Biochemist: The target is a DUF916 domain-containing protein from Bacteroidota: MKKIILFFGFVLFGLTTYCQKVDYSLYPILDSKNGYDENLNLFYNVKLVNKSKSAITQILFEFEPTWLAGDTQLMRSQRAENTVQIKRDVNIPSGKTIVYKIYPPSEKHAVGVKLVRYSDGSFRKY

The starting binder is a nanobody: QVQLVESGGGLVQVGGSLRLSCVVSGSTFSTSYIGWYRQAPGKRREMVADINPKGIAAYAGSVKGRFTISRDNAKKTSYLQMNNVKPEDTGVYYCRLEGAARYWGQGTQVTVSS

Co-folded model of the target and the binder:
Amino acid sequence: MKKIILFFGFVLFGLTTYCQKVDYSLYPILDSKNGYDENLNLFYNVKLVNKSKSAITQILFEFEPTWLAGDTQLMRSQRAENTVQIKRDVNIPSGKTIVYKIYPPSEKHAVGVKLVRYSDGSFRKY
Amino acid sequence: QVQLVESGGGLVQVGGSLRLSCVVSGSTFSTSYIGWYRQAPGKRREMVADINPKGIAAYAGSVKGRFTISRDNAKKTSYLQMNNVKPEDTGVYYCRLEGAARYWGQGTQVTVSS
């Protein structure tokens, strides 16, 4: 009876299809506007929505250097090494929108979301 | 509120052509960078092409010479022309808008059949 070996091979194929499709339907960034504090330091007012059924409890923000005019592919790849990730604990109830103040590493970093963690223990990566 | 909607995906024969569109609303499109990314089954999402506000484009090596990215600022739309498609071009294609923040579309499926 060699059915166990065939079953193991099919399980391996199943595992490769599980974990890979990115689903942007719940991506939380709706808008962002610049602000300046009393010392004239730039911050972003990021408008975040929770379209899910569970509260958002944590966001991993990702700040990537922006494209510059005239960048080659190599220069872009080298600048990507200056990406900064910043984890923040939050409380955004289901269906709610908030404006979240966050300081970028520099004025040449655009804000994105890399991961959202929910109160039910689930998470989404972007 | 910024929204990105991709369209134009579908089934295409090897060696054929397909044009994808990304319509953007709720942003200053003309000053933003637009990118196309794809995710094949079982693989990580990868950059395919992007285009800056001045119309200067960059491409992944795997698509250079076959794909062309363009933009129409009046229509707030980016296009990805896919020519001479290969089986490895199969995947979900996502539009990304970059200004002060990054925004993503929901994706459109492209399937290359032999």

With each chain numbered sequentially, where do they meet?

Structural biologist: The binder's CDR3 lies against target strands around Leu30, Glu64 and Val111. Its framework meets the loop around target Tyr24, while CDR1 and CDR2 approach target Trp67. All structures and binding changes here are computed, not measured.

Biochemist: What about mutating aspartate 50 to phenylalanine in CDR2 and alanine 100 to tryptophan in CDR3?

Structural biologist: Asp50 touches target Trp67 and forms a salt bridge with Arg76; Ala100 touches target Tyr44 and hydrogen-bonds to Val111, backbone to backbone. Predicted binding is far weaker, with no reliable pose. Either bulky ring could be responsible.

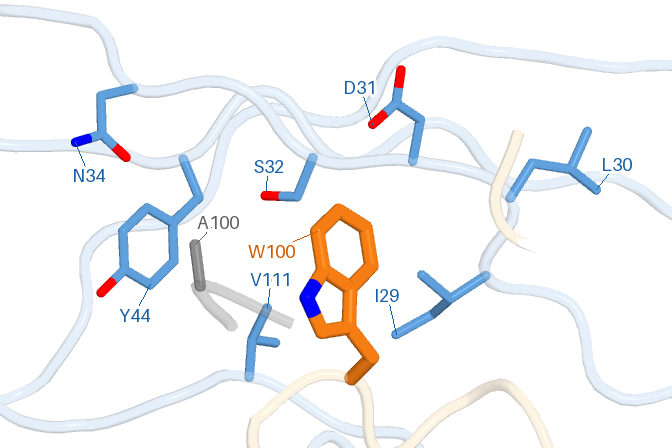
Alanine 100 to tryptophan, overlaid on the earlier pose near target Ser32, Tyr44 and Val111, with the old side chain gray, the new orange and target residues blue. Each close-up shows one of several predicted models, with close polar atoms joined by dashes; the description keeps to bonds found in a majority of the models.

Biochemist: And asparagine 52 to tyrosine with tyrosine 59 to glutamine, both in CDR2?

Structural biologist: Asn52 grazes target Ala69 and Gly70, and Tyr59 grazes target Gln73. Predicted affinity decreases sharply. No convincing complex emerges, and such faint contacts don't explain why.

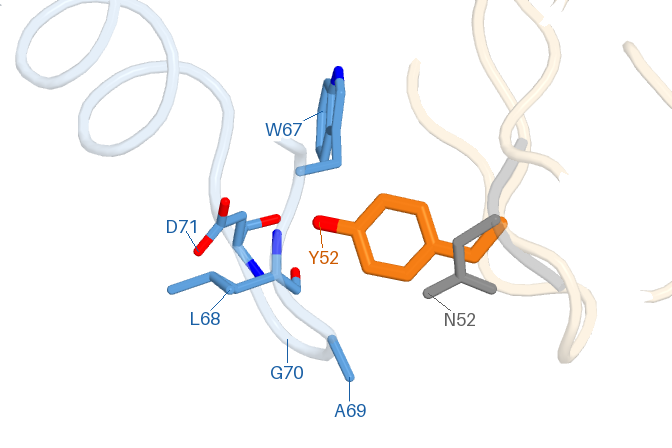
Asparagine 52 to tyrosine, overlaid on the earlier pose near target Trp67, Ala69 and Gly70.

Biochemist: Tyrosine 59 to asparagine, alone?

Structural biologist: Tyr59 has only that brush with target Gln73. The mutation is predicted to be very harmful, leaving placement uncertain. Perhaps the ring supports the nanobody's own structure.

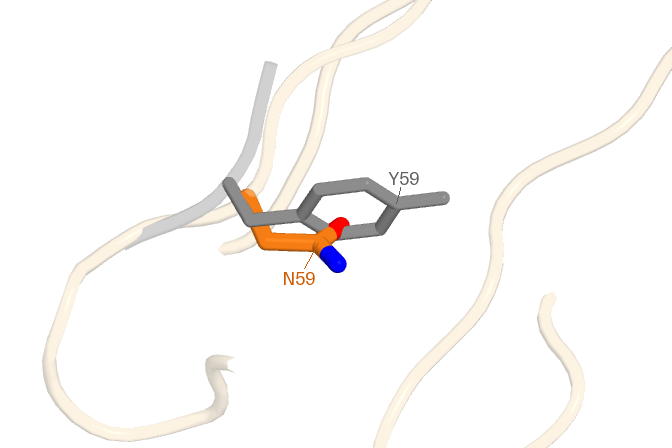
Tyrosine 59 to asparagine, overlaid on the earlier pose, with no target residue close enough to draw.

Biochemist: How does aspartate 50 to threonine fare?

Structural biologist: Asp50 contacts target Trp67 and Arg76. Threonine is predicted to diminish binding greatly, and no dependable pose appears. Losing the charge facing Arg76 may contribute.

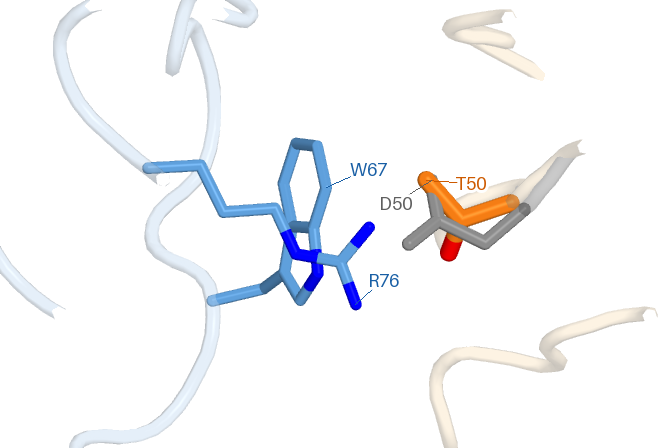
Aspartate 50 to threonine, overlaid on the earlier pose near target Trp67 and Arg76.

Biochemist: What about glutamate 98 to aspartate in CDR3?

Structural biologist: Glu98 rests against target Ala110. Predicted affinity increases greatly, making this candidate the running best. Asp98 sits near target Glu64, a like charge, so its own contacts don't explain the gain. The interface shifts: binder Tyr33 and Ala58 reach target Thr66 and Gly70, while Asp50 leaves Trp67 and Arg76. That salt bridge thus seems dispensable.

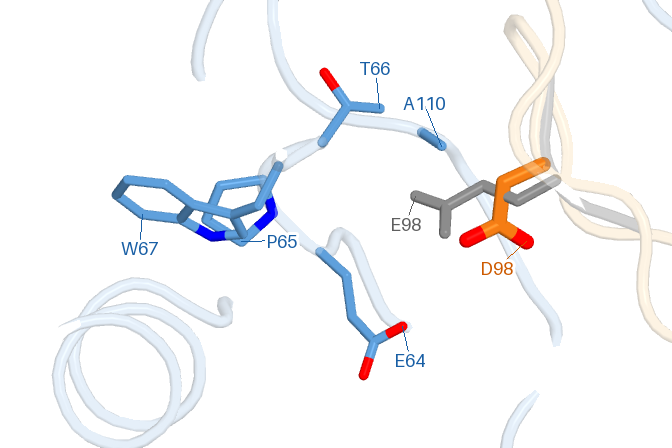
Glutamate 98 to aspartate, with target Glu64, Trp67 and Ala110.

Biochemist: From there, arginine 102 to phenylalanine in CDR3?

Structural biologist: Arg102 forms salt bridges with target Glu62 and Glu64, touches Gly112, and hydrogen-bonds through its backbone to Tyr27 and Val111. Predicted binding is much weaker. Phenylalanine keeps the backbone bonds and lies against target Glu64, Ala110, Val111 and Gly112, but packing apparently cannot replace a positive charge beside two acids.

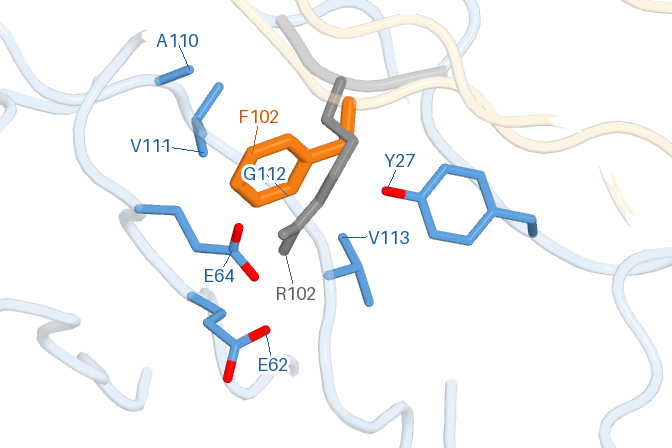
Arginine 102 to phenylalanine, with target Glu62, Glu64 and Val111.

Biochemist: And its neighbor, tyrosine 103 to phenylalanine?

Structural biologist: Tyr103 lies against target Ile29 and Asp31 and hydrogen-bonds to Ser32's backbone. The change is predicted to be very harmful. Packing survives but the bond disappears, suggesting the hydroxyl matters.

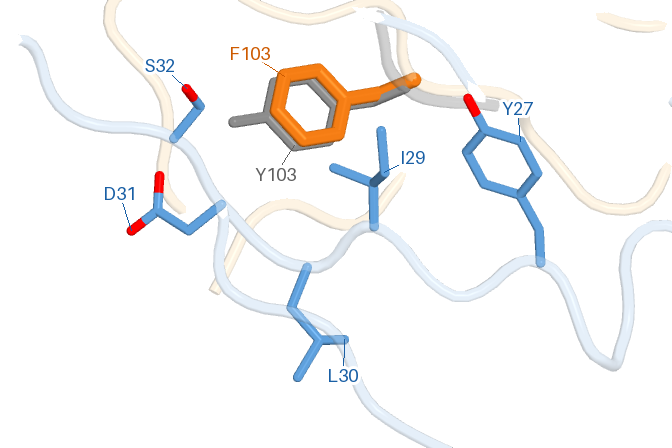
Tyrosine 103 to phenylalanine, with target Ile29, Asp31 and Ser32.

Biochemist: Isoleucine 51 to threonine with alanine 57 to glutamate, in CDR2?

Structural biologist: Neither original residue touches the target consistently. The pair is predicted to boost binding and joins Asp98 in the running best. Thr51 only grazes target Arg76, Glu57 finds no lasting partner, and binder Gln106 loses backbone contacts with target Tyr24 and Ser25. The gain is unexplained, and neither mutation alone can claim it.

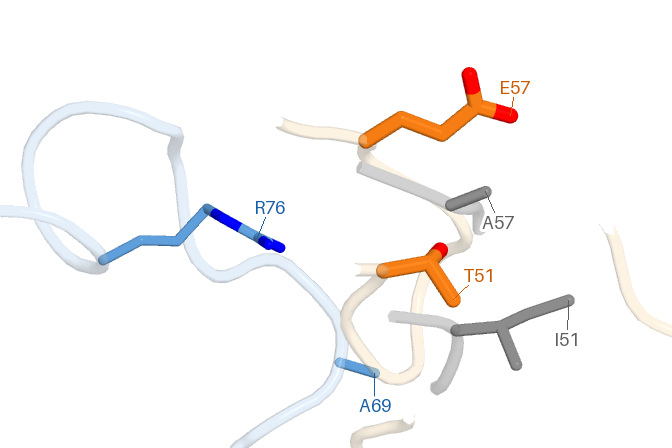
Isoleucine 51 to threonine and alanine 57 to glutamate, with target Ala69 and Arg76.

Biochemist: What does tyrosine 33 to phenylalanine do in CDR1?

Structural biologist: Tyr33 leans on target Trp67. Predicted affinity decreases. Phenylalanine keeps no regular contact, so the hydroxyl may help position this region.

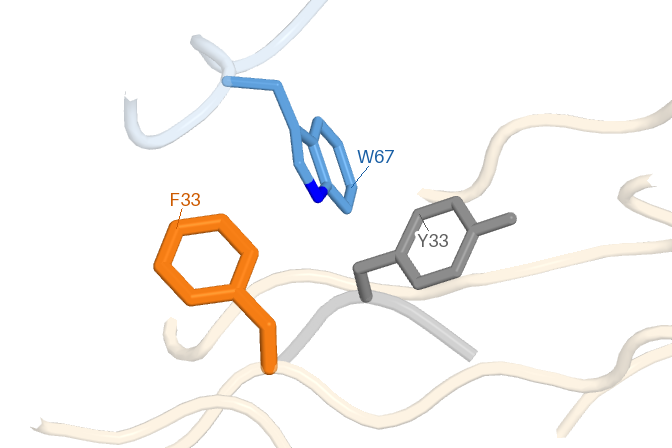
Tyrosine 33 to phenylalanine, with target Trp67.

Biochemist: Tyrosine 33 to phenylalanine together with asparagine 52 to leucine?

Structural biologist: Both residues now touch target Trp67, and Asn52 hydrogen-bonds to the target backbone at Asp71. Predicted binding is far weaker, with no trustworthy pose. Leucine's side chain cannot hydrogen-bond, which may compound the cost of Phe33.

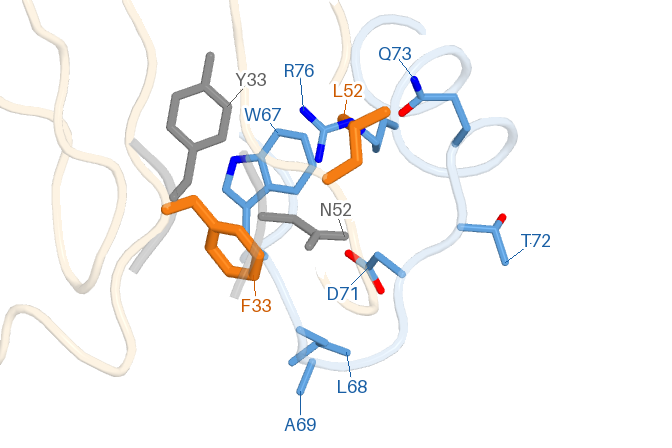
Asparagine 52 to leucine and tyrosine 33 to phenylalanine, overlaid on the earlier pose near target Trp67 and Asp71.

Biochemist: Proline 53 to phenylalanine in CDR2, with aspartate 98 to tyrosine?

Structural biologist: Both contact target Trp67; Asp98 also hydrogen-bonds to it and remains near target Glu64. This candidate is predicted to diminish binding severely, and its placement is unresolved. Crowding is plausible, though neither mutation is isolated.

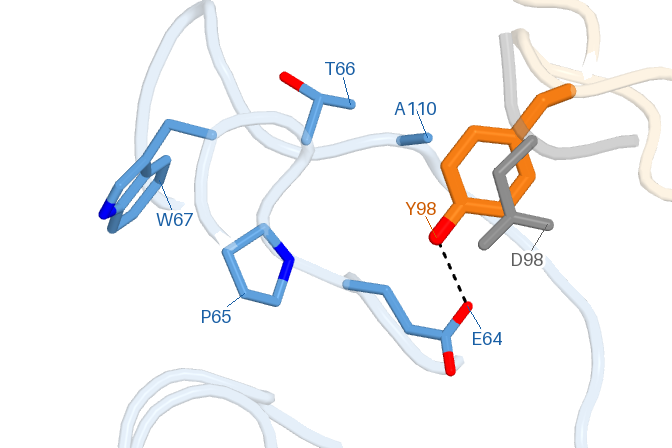
Aspartate 98 to tyrosine, with target Glu64, Trp67 and Ala110.

Biochemist: How about alanine 100 to phenylalanine?

Structural biologist: Ala100 now just skims target Ser32, Ala110 and Val111. The mutation is predicted to be helpful and enters the running best. Phe100 nestles against target Ser32, Lys33, Asn34 and Tyr44, with a backbone bond to Val111. Binder Ala101 and Tyr103 gain hydrogen bonds to target Ser32, and binder Gln1 to Asp31. The ring probably fills spare room and steadies CDR3. Tryptophan appeared here only alongside another mutation, so the size limit is unknown.

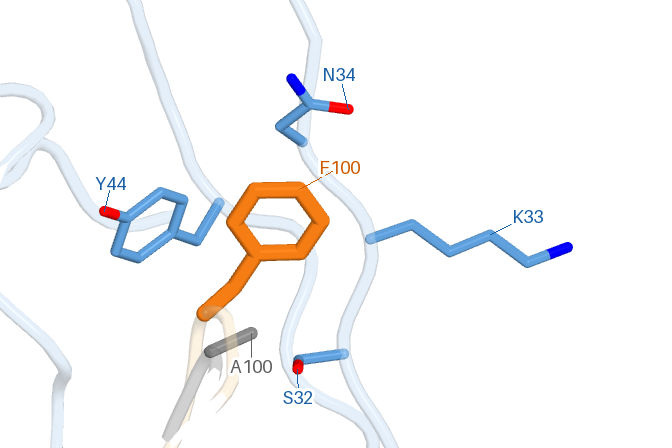
Alanine 100 to phenylalanine, with target Ser32, Lys33, Asn34 and Tyr44.

Biochemist: And arginine 102 to valine?

Structural biologist: Arg102 still pairs with target Glu62 and Glu64. Predicted affinity decreases steeply, without a credible pose. Like phenylalanine, valine presumably leaves those acids uncompensated.

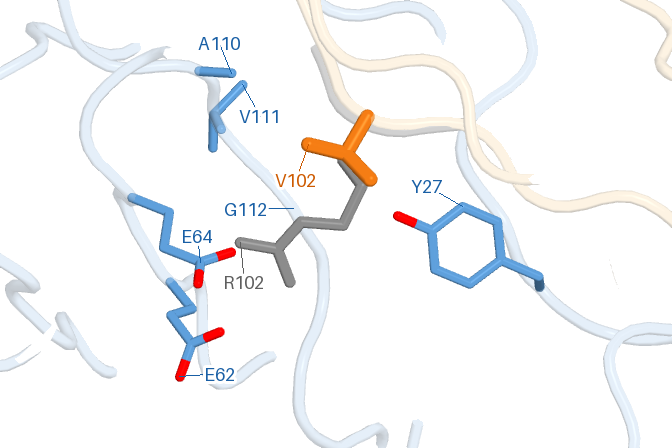
Arginine 102 to valine, overlaid on the earlier pose near target Glu62 and Glu64.

Biochemist: Tyrosine 33 to phenylalanine plus tyrosine 103 to phenylalanine?

Structural biologist: Tyr33 currently lacks a stable contact; Tyr103 touches target Ile29 and Asp31 and hydrogen-bonds to Ser32. Together they are predicted to be very harmful. Phe33 reaches target Trp67 and Ala69, but binder residues 100, 101 and 103 all lose contacts with target Ser32. Each mutation was unfavorable alone, so both may contribute.

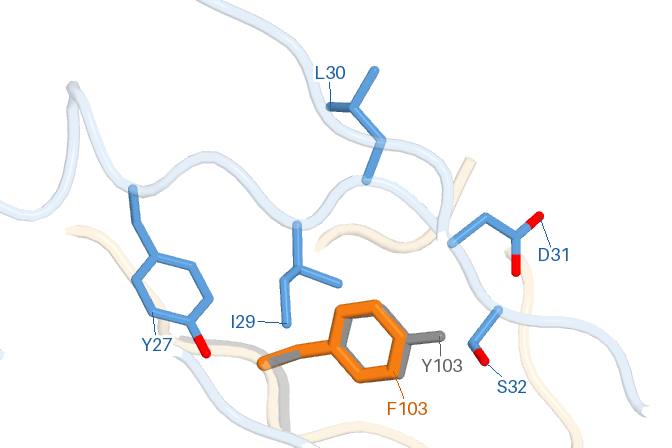
Tyrosine 103 to phenylalanine, with target Ile29, Asp31 and Ser32.

Biochemist: Glutamate 57 to leucine?

Structural biologist: Glu57 has no consistent target partner. The swap is predicted to be harmless, with binding about the same, and the running best keeps glutamate. Leucine finds no partner either, suggesting this charge matters little.

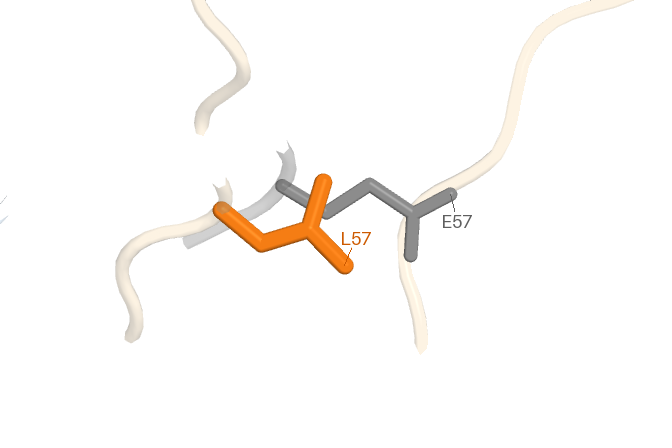
Glutamate 57 to leucine, with no target residue close enough to draw.

Biochemist: What about tyrosine 33 to tryptophan?

Structural biologist: Tyr33 makes no persistent contact in the running best. Predicted binding is weaker. Tryptophan touches target Ala69, but binder Phe100 and Ala101 lose contacts with target Ser32. As with phenylalanine, the replacement may subtly alter how the binder sits.

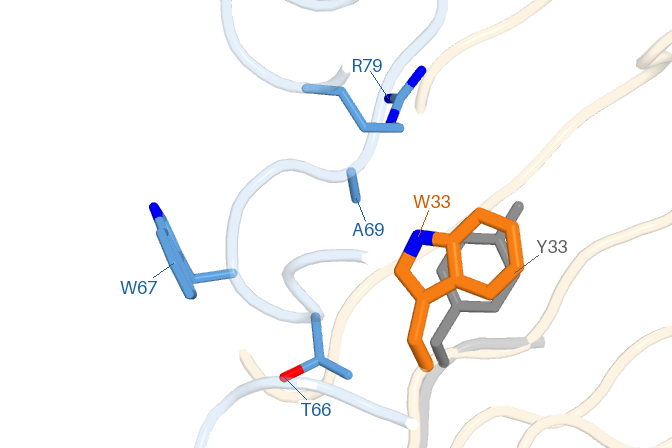
Tyrosine 33 to tryptophan, with target Thr66, Trp67 and Ala69.

Biochemist: Phenylalanine 100 to serine with tyrosine 103 to glutamine?

Structural biologist: Phe100 covers target Ser32 through Asn34 and Tyr44; Tyr103 engages target Ile29, Asp31 and Ser32. The pair is predicted to diminish binding greatly, leaving no well-defined pose. Removing both rings probably strips much of CDR3's packing, though their shares are unknown.

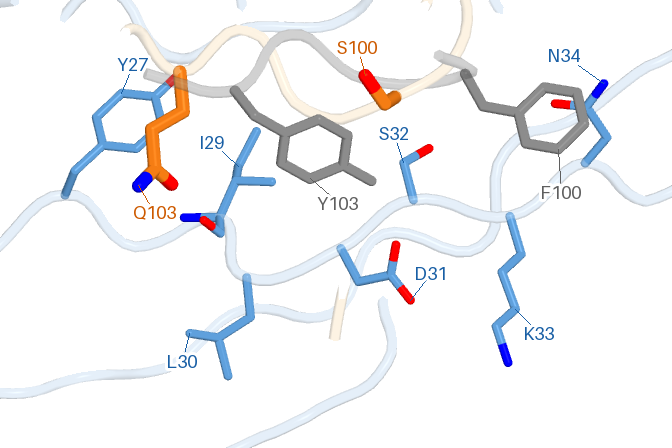
Phenylalanine 100 to serine and tyrosine 103 to glutamine, overlaid on the earlier pose near target Ile29, Asp31, Ser32 and Asn34.

Biochemist: Which candidate is best overall?

Structural biologist: The one carrying Thr51, Glu57, Asp98 and Phe100. Its interface is confidently modelled, and predicted binding is far stronger than at the start. Its sequence is: QVQLVESGGGLVQVGGSLRLSCVVSGSTFSTSYIGWYRQAPGKRREMVADTNPKGIEAYAGSVKGRFTISRDNAKKTSYLQMNNVKPEDTGVYYCRLDGFARYWGQGTQVTVSS

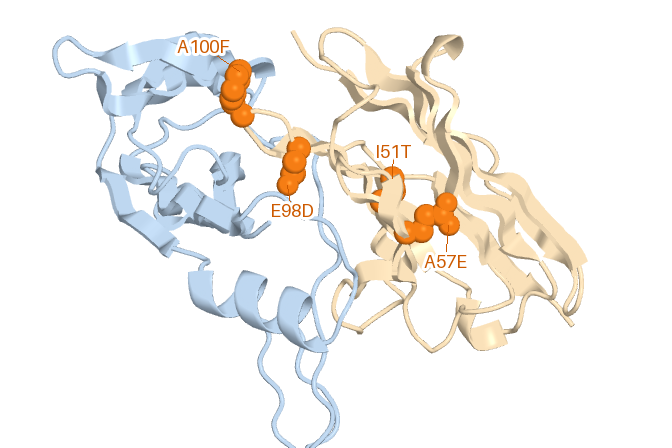
The final complex, with the target pale blue, the binder pale orange and the changed side chains as orange spheres.

Biochemist: So what does this target want from a binder?

Structural biologist: The predictions favor a CDR3 with arginine at 102 facing target Glu62 and Glu64, tyrosine at 103 offering its hydroxyl to target Ser32, and phenylalanine at 100 against target Ser32 through Asn34 and Tyr44. At 98 they prefer the shorter aspartate to glutamate, for unclear reasons. Binder Arg96 also pairs with target Glu64, and framework Gln39, Tyr94, Trp104 and Gln106 hold the target loop from Gln20 to Tyr27, though none was varied.

They also favor keeping binder Tyr33, Asp50 and Tyr59 despite sparse contacts. Thr51 and Glu57 are supported as a pair, although 57 tolerates leucine. The changes they weigh against are hydrophobic replacements at 102, losing the hydroxyl at 103, and swapping Tyr33 for another aromatic ring.